# Nanobody substitutions against the ParE toxin

The target is the ParE toxin of the type II toxin-antitoxin system parDE, from the Chryseobacterium group.

Target sequence: MYTLEIKEEANLEIIDAYSYYESQQPGLGETFFEQLGLYFKRITENPKHFEIKNNYREAYIKKFPYLIIYRIEEDNVVVYSVFNTAQNPKKKPN

Starting nanobody, numbered sequentially: QVQLVESGGGMVQPGGSLRLSCAASGFTFEYFHMSWVRRAPGKGPEWVSTIYFGSGKTSYADSVKGRFTISRDNAKNTLYLQMNSLKPEDTALYYCARDFRVKPLDPFAHWGQGTQVTVSS

All structures and binding effects here are computed, not measured.

## 1. Y52Q and G54D

In binder CDR2, Y52 grazes target L4, while G54 has no steady contact. The predicted effect of Y52Q with G54D is favorable, and this mutant becomes the baseline. Q52 brushes target T3 and L4, and D54 brushes M1. Binder R101 gains target I6, while binder S55 stops packing against T3. Neither substitution can be credited alone.

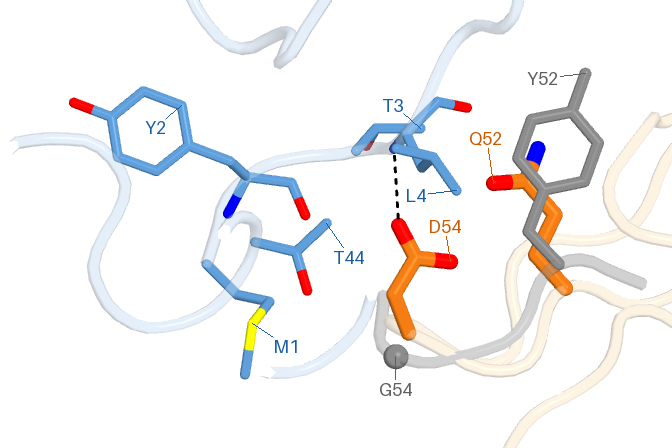
Y52Q and G54D near target M1, T3 and L4, with old side chains gray, new ones orange and target residues blue. Throughout, dashed lines are the polar contacts of just the one model drawn; the text counts only contacts that most of the models share.

## 2. Y31H

Binder Y31, in CDR1, rests against helical target residues G37, L38 and K41. After Y31H, the binder is predicted to hold on far more loosely than the baseline. No reliable pose emerges. The smaller, more polar histidine probably covers this surface poorly.

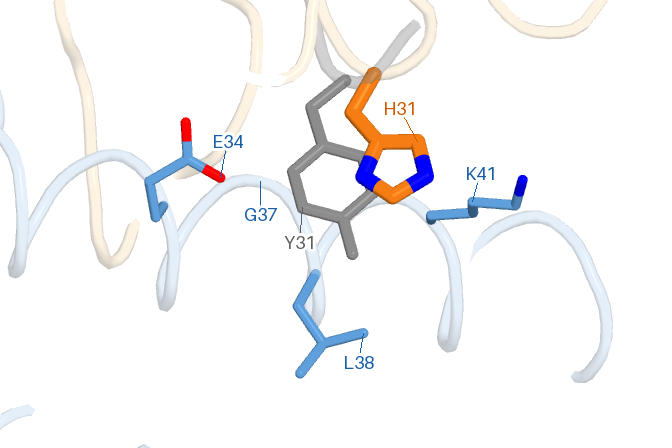
Y31H, overlaid on the baseline pose, near target G37, L38 and K41.

## 3. K57Q

Binder K57, in CDR2, lightly touches target T3. Set against the baseline, K57Q is a weaker binder in the prediction. Q57 packs against T3, but binder R101 loses target I6. Removing a positive charge may hurt near this acidic stretch of the target.

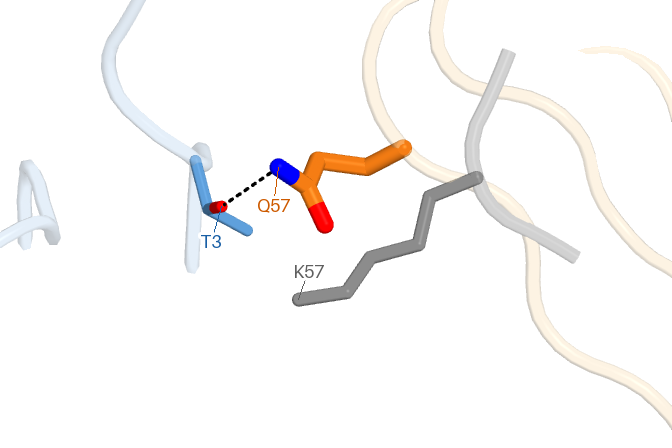
K57Q beside target T3.

## 4. F53Y and F100T

Binder F53 (CDR2) contacts target L4, F40 and K41, while binder F100 (CDR3) sits among target I6, F33, L36, G37 and F40. With F53Y and F100T, predicted affinity is far below the baseline's. The complex cannot be placed confidently. Both substitutions add polarity at a largely hydrophobic surface, a plausible cause, but their effects are inseparable.

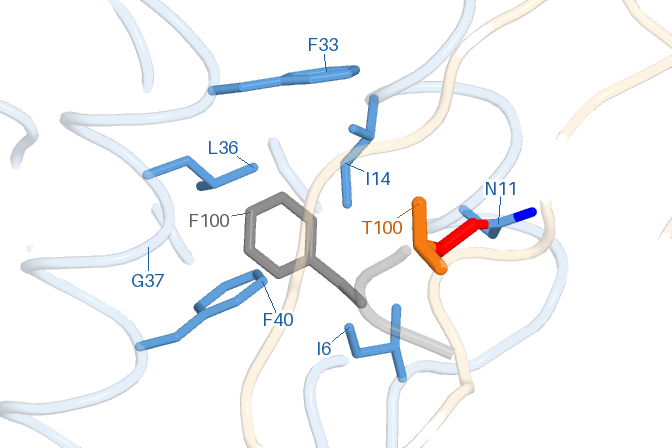
F100T among target I6, F33, L36 and F40.

## 5. T28R

Binder T28, in CDR1, hydrogen-bonds to target E34 through both backbone and side chain. T28R behaves as a severely compromised binder in the model. Its pose is uncertain. Although arginine could pair with glutamate, it probably cannot reproduce threonine's short-range bonding geometry.

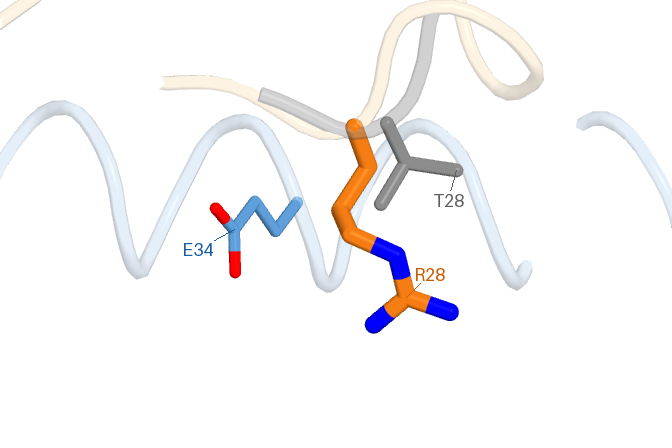
T28R beside target E34.

## 6. F100G

Binder F100 fills the space lined by target I6, F33, L36, G37 and F40. With F100G, the binder is expected to bind far less avidly than the baseline. No dependable arrangement is found. Glycine likely leaves this space empty and loosens CDR3.

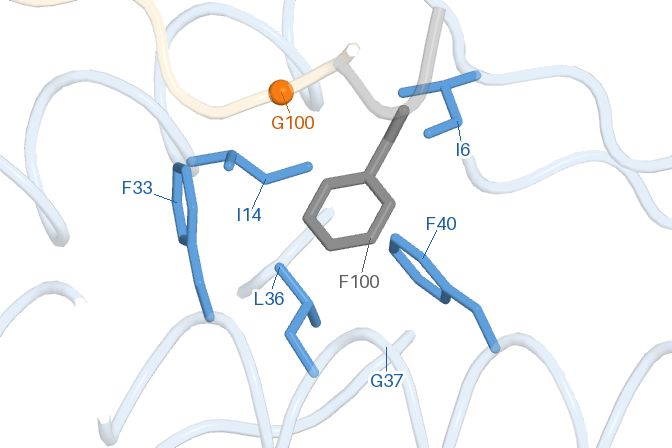
F100G, overlaid on the baseline pose, among target I6, F33, L36 and F40.

## 7. R98N

Binder R98, in CDR3, forms a salt bridge with target E30. The computed effect of R98N is strongly unfavorable. The mutant has no well-defined pose, plausibly because short, neutral asparagine cannot keep the charge pair.

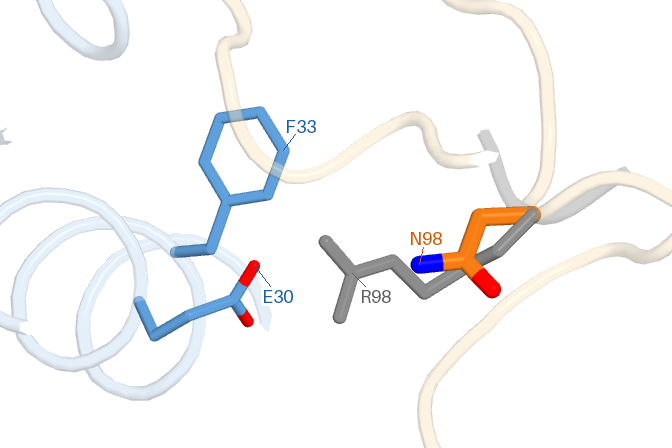
R98N, overlaid on the baseline pose, near target E30 and F33.

## 8. E30D and Q52Y

The binder's own E30, in CDR1, grazes target K41, and binder Q52 brushes target T3 and L4. After E30D and the reversion Q52Y, the modelled hold is looser than the baseline's. D30 makes a salt bridge with K41, Y52 packs against T3, and binder F100 gains target I14. However, binder F53 loses target F40, a hydrophobic contact that may outweigh those gains. Either substitution could be responsible.

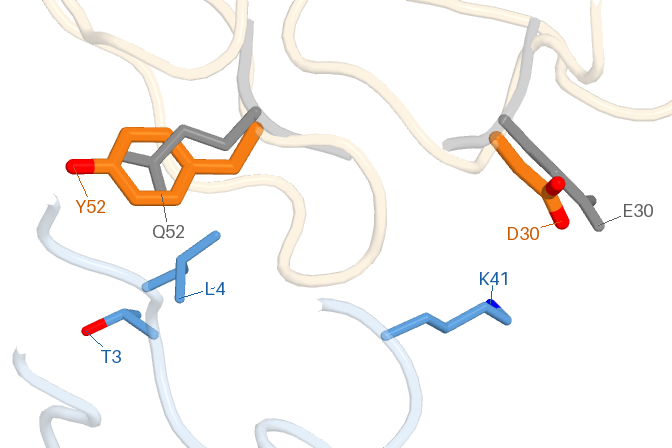
E30D and Q52Y near target T3, L4 and K41.

## 9. K57N

Binder K57 only skims target T3. Compared with the baseline, K57N is predicted to be a weaker binder. N57 settles against T3, while binder F53 loses target L4 and binder F100 loses target I6. As with glutamine, closer contact by a neutral amide apparently does not make up for losses elsewhere.

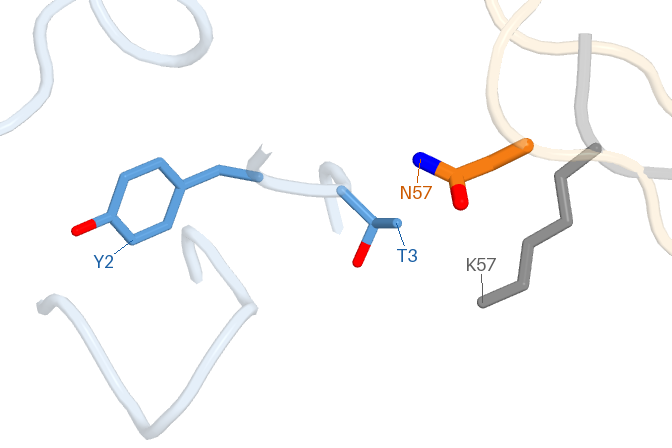
K57N beside target Y2 and T3.

## 10. D54Y

Binder D54 makes slight contact with target M1. Computed affinity for D54Y is far lower than for the baseline. No trustworthy pose results. A bulky ring may crowd the target's N-terminus, though the slight original contact does not explain so large a loss.

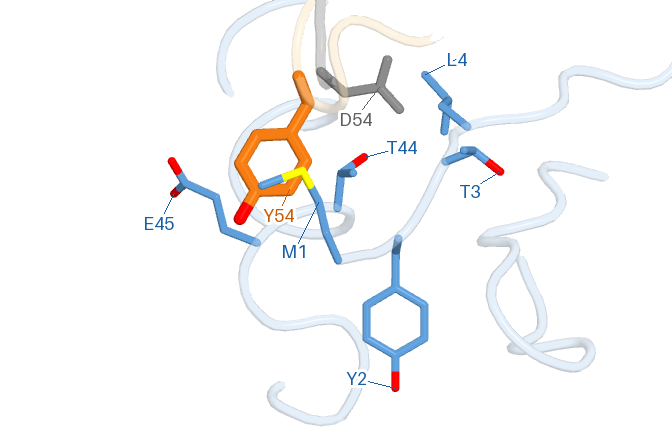
D54Y near target M1, Y2, T44 and E45.

## 11. Y31Q and Q52V

Binder Y31 covers target G37, L38 and K41, while binder Q52 grazes target T3 and L4. The mutant with Y31Q and Q52V is modelled as a badly compromised binder. Its placement is unresolved. Losing the tyrosine ring is a plausible cause, but this mutant cannot separate the substitutions.

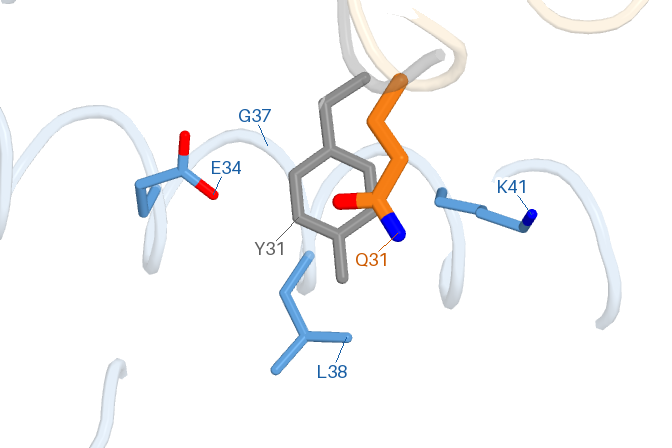
Y31Q, overlaid on the baseline pose, near target G37, L38 and K41.

## 12. F100L

Binder F100 nestles against target I6, F33, L36, G37 and F40. With F100L, the binder is expected to bind about as avidly as the baseline, which keeps F100. L100 retains only target F33, binder Y31 loses target K41, and binder R101 loses its salt bridge to target E8. The thinner contacts do not explain the tolerance, though leucine may supply enough hydrophobic bulk.

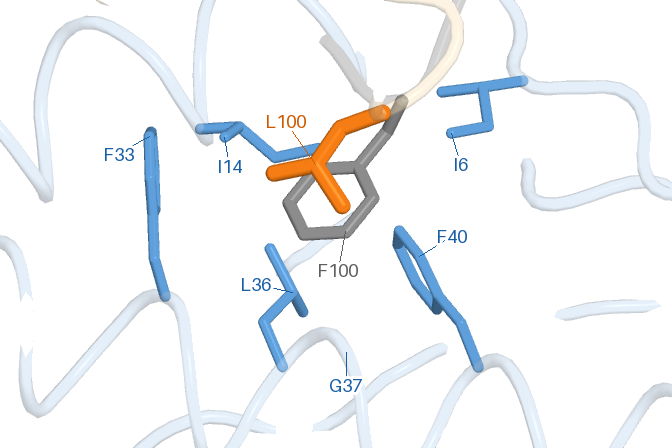
F100L among target I6, F33, L36 and F40.

## 13. F100Y and R101V

Binder F100 occupies the hydrophobic patch around target F33 and F40. Its CDR3 neighbor R101 touches target I6 and N11 and forms a salt bridge with E8. Together, F100Y and R101V are predicted to be unfavorable. Y100 keeps only F33, and V101 only N11. The added hydroxyl, the lost charge pair or both may be responsible.

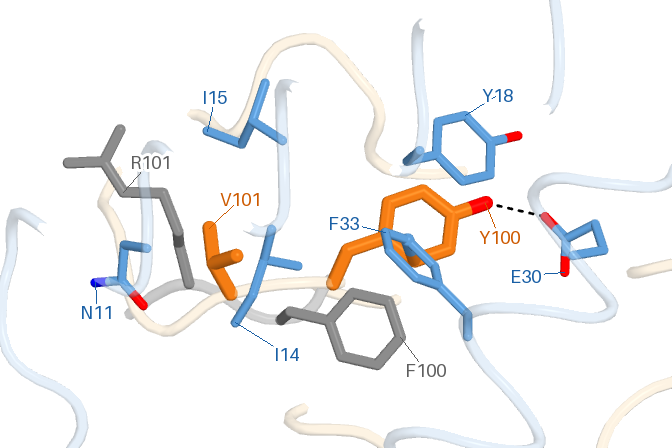
F100Y and R101V near target N11, I14 and F33, with the baseline binder overlaid on the new pose.

## 14. Y31Q

Binder Y31, lying across target G37, L38 and K41, now changes to glutamine alone. After Y31Q, the predicted grip is far looser than the baseline's. No convincing pose appears, so this substitution is damaging even without Q52V. Together with Y31H, it suggests that this helix favors tyrosine's broad ring over smaller polar groups.

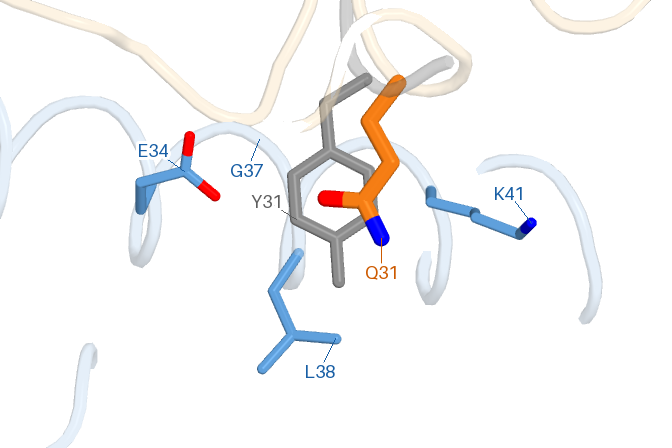
Y31Q, overlaid on the baseline pose, beside target E34, G37, L38 and K41.

## 15. Y31H and D54I

Binder Y31 leans on target G37, L38 and K41, and binder D54 just reaches target M1. Against the baseline, the mutant with Y31H and D54I is computed to be a much weaker binder. Its contacts cannot be assigned reliably. Y31H alone already causes a large loss, so the effect of D54I remains unknown.

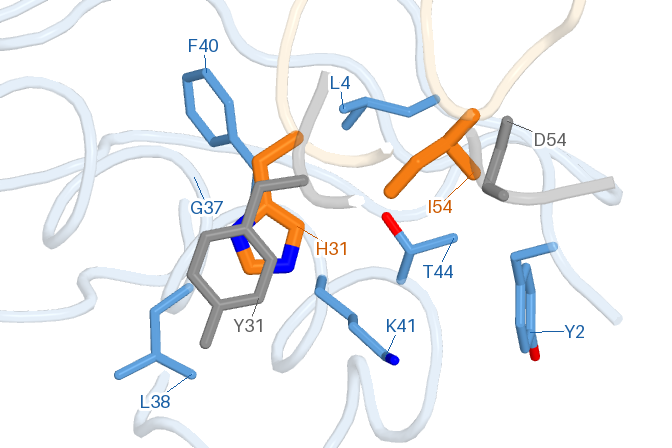
Y31H and D54I near target Y2, L4, L38 and K41.

## 16. F32L

Binder F32, in CDR1, packs against target F33. Predicted affinity for F32L falls far below the baseline's. The model settles on no clear pose. Leucine is still hydrophobic, so the size or flat shape of the aromatic ring probably matters.

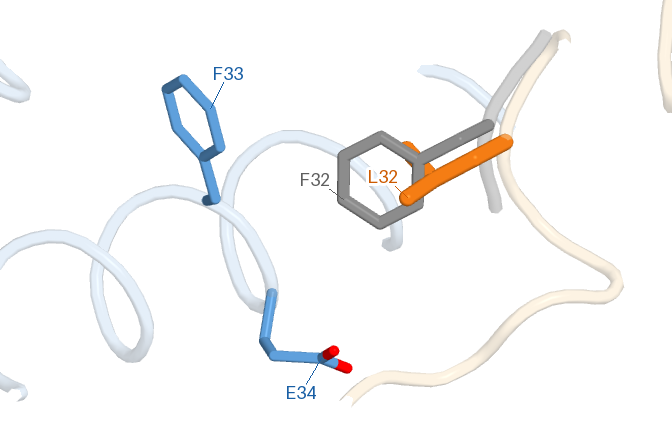
F32L, overlaid on the baseline pose, near target F33 and E34.

## 17. R101E

Binder R101 pairs with target E8 and lies against I6 and N11. R101E behaves as a heavily compromised binder in the prediction. No secure binding mode emerges. Reversing the charge likely turns attraction to E8 into repulsion.

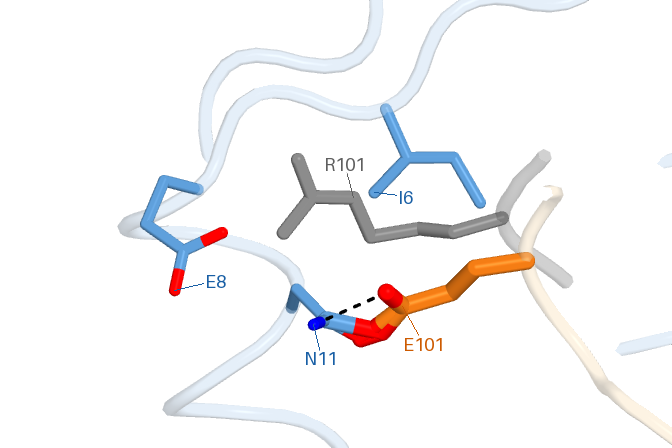
R101E near target I6, E8 and N11.

## 18. D99T

Binder D99, in CDR3, makes marginal contact with target N11. With D99T, the binder is expected to bind far more avidly than the baseline, and the substitution is kept. T99 has no steady target contact, so its own contacts do not explain the gain. Removing a negative charge between binder R98 and R101 may help them engage target glutamates, or may favor the loop's bound shape.

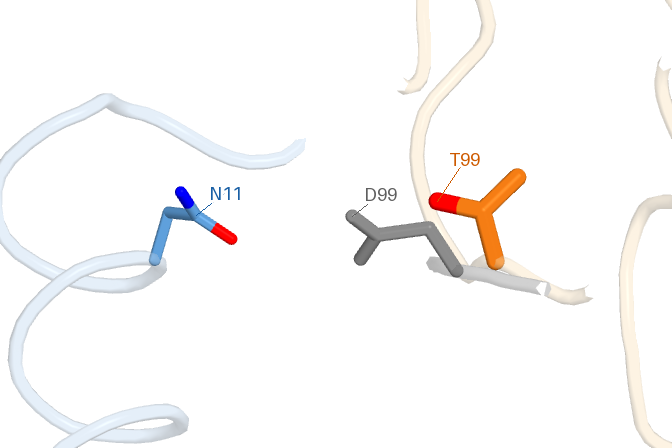
D99T near target N11.

## What the predictions favor

The best design carries Y52Q, G54D and D99T. It is predicted to bind far better than the start, with moderate confidence in its modelled interface.

Final sequence: QVQLVESGGGMVQPGGSLRLSCAASGFTFEYFHMSWVRRAPGKGPEWVSTIQFDSGKTSYADSVKGRFTISRDNAKNTLYLQMNSLKPEDTALYYCARTFRVKPLDPFAHWGQGTQVTVSS

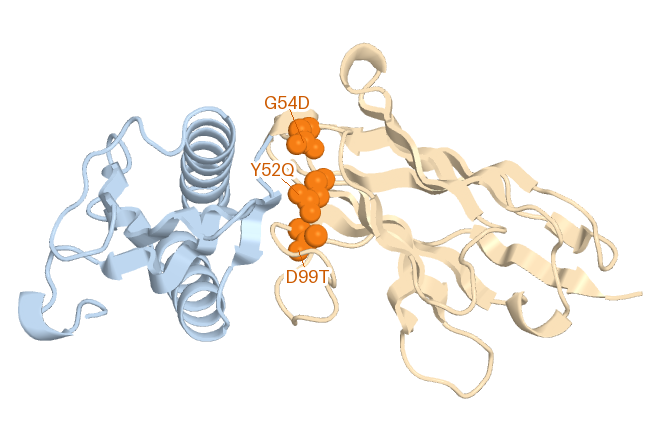
The final complex, with the target pale blue, the binder pale orange and the side chains changed by Y52Q, G54D and D99T as orange spheres.

The predictions favor large hydrophobic binder side chains at the center: Y31 against target G37, L38 and K41, F32 against F33, F53 against L4 and F40, and F100 among I6, F33, L36 and F40. Leucine is tolerated at position 100 but not at 32. Binder P107 and F108 cover target I15, though neither is varied.

Around this core, they favor polar partners for target glutamates: binder T28 for E34, R98 for E30 and R101 for E8. They also favor binder K57, which finally hydrogen-bonds to target T3, the Q52 and D54 combination, and neutral threonine over aspartate at 99.

In the binder, the predictions advise against smaller polar residues at 31, glycine at 100, arginine at 28, tyrosine at 54, neutral amides at 57 or 98, and a negative charge at 101.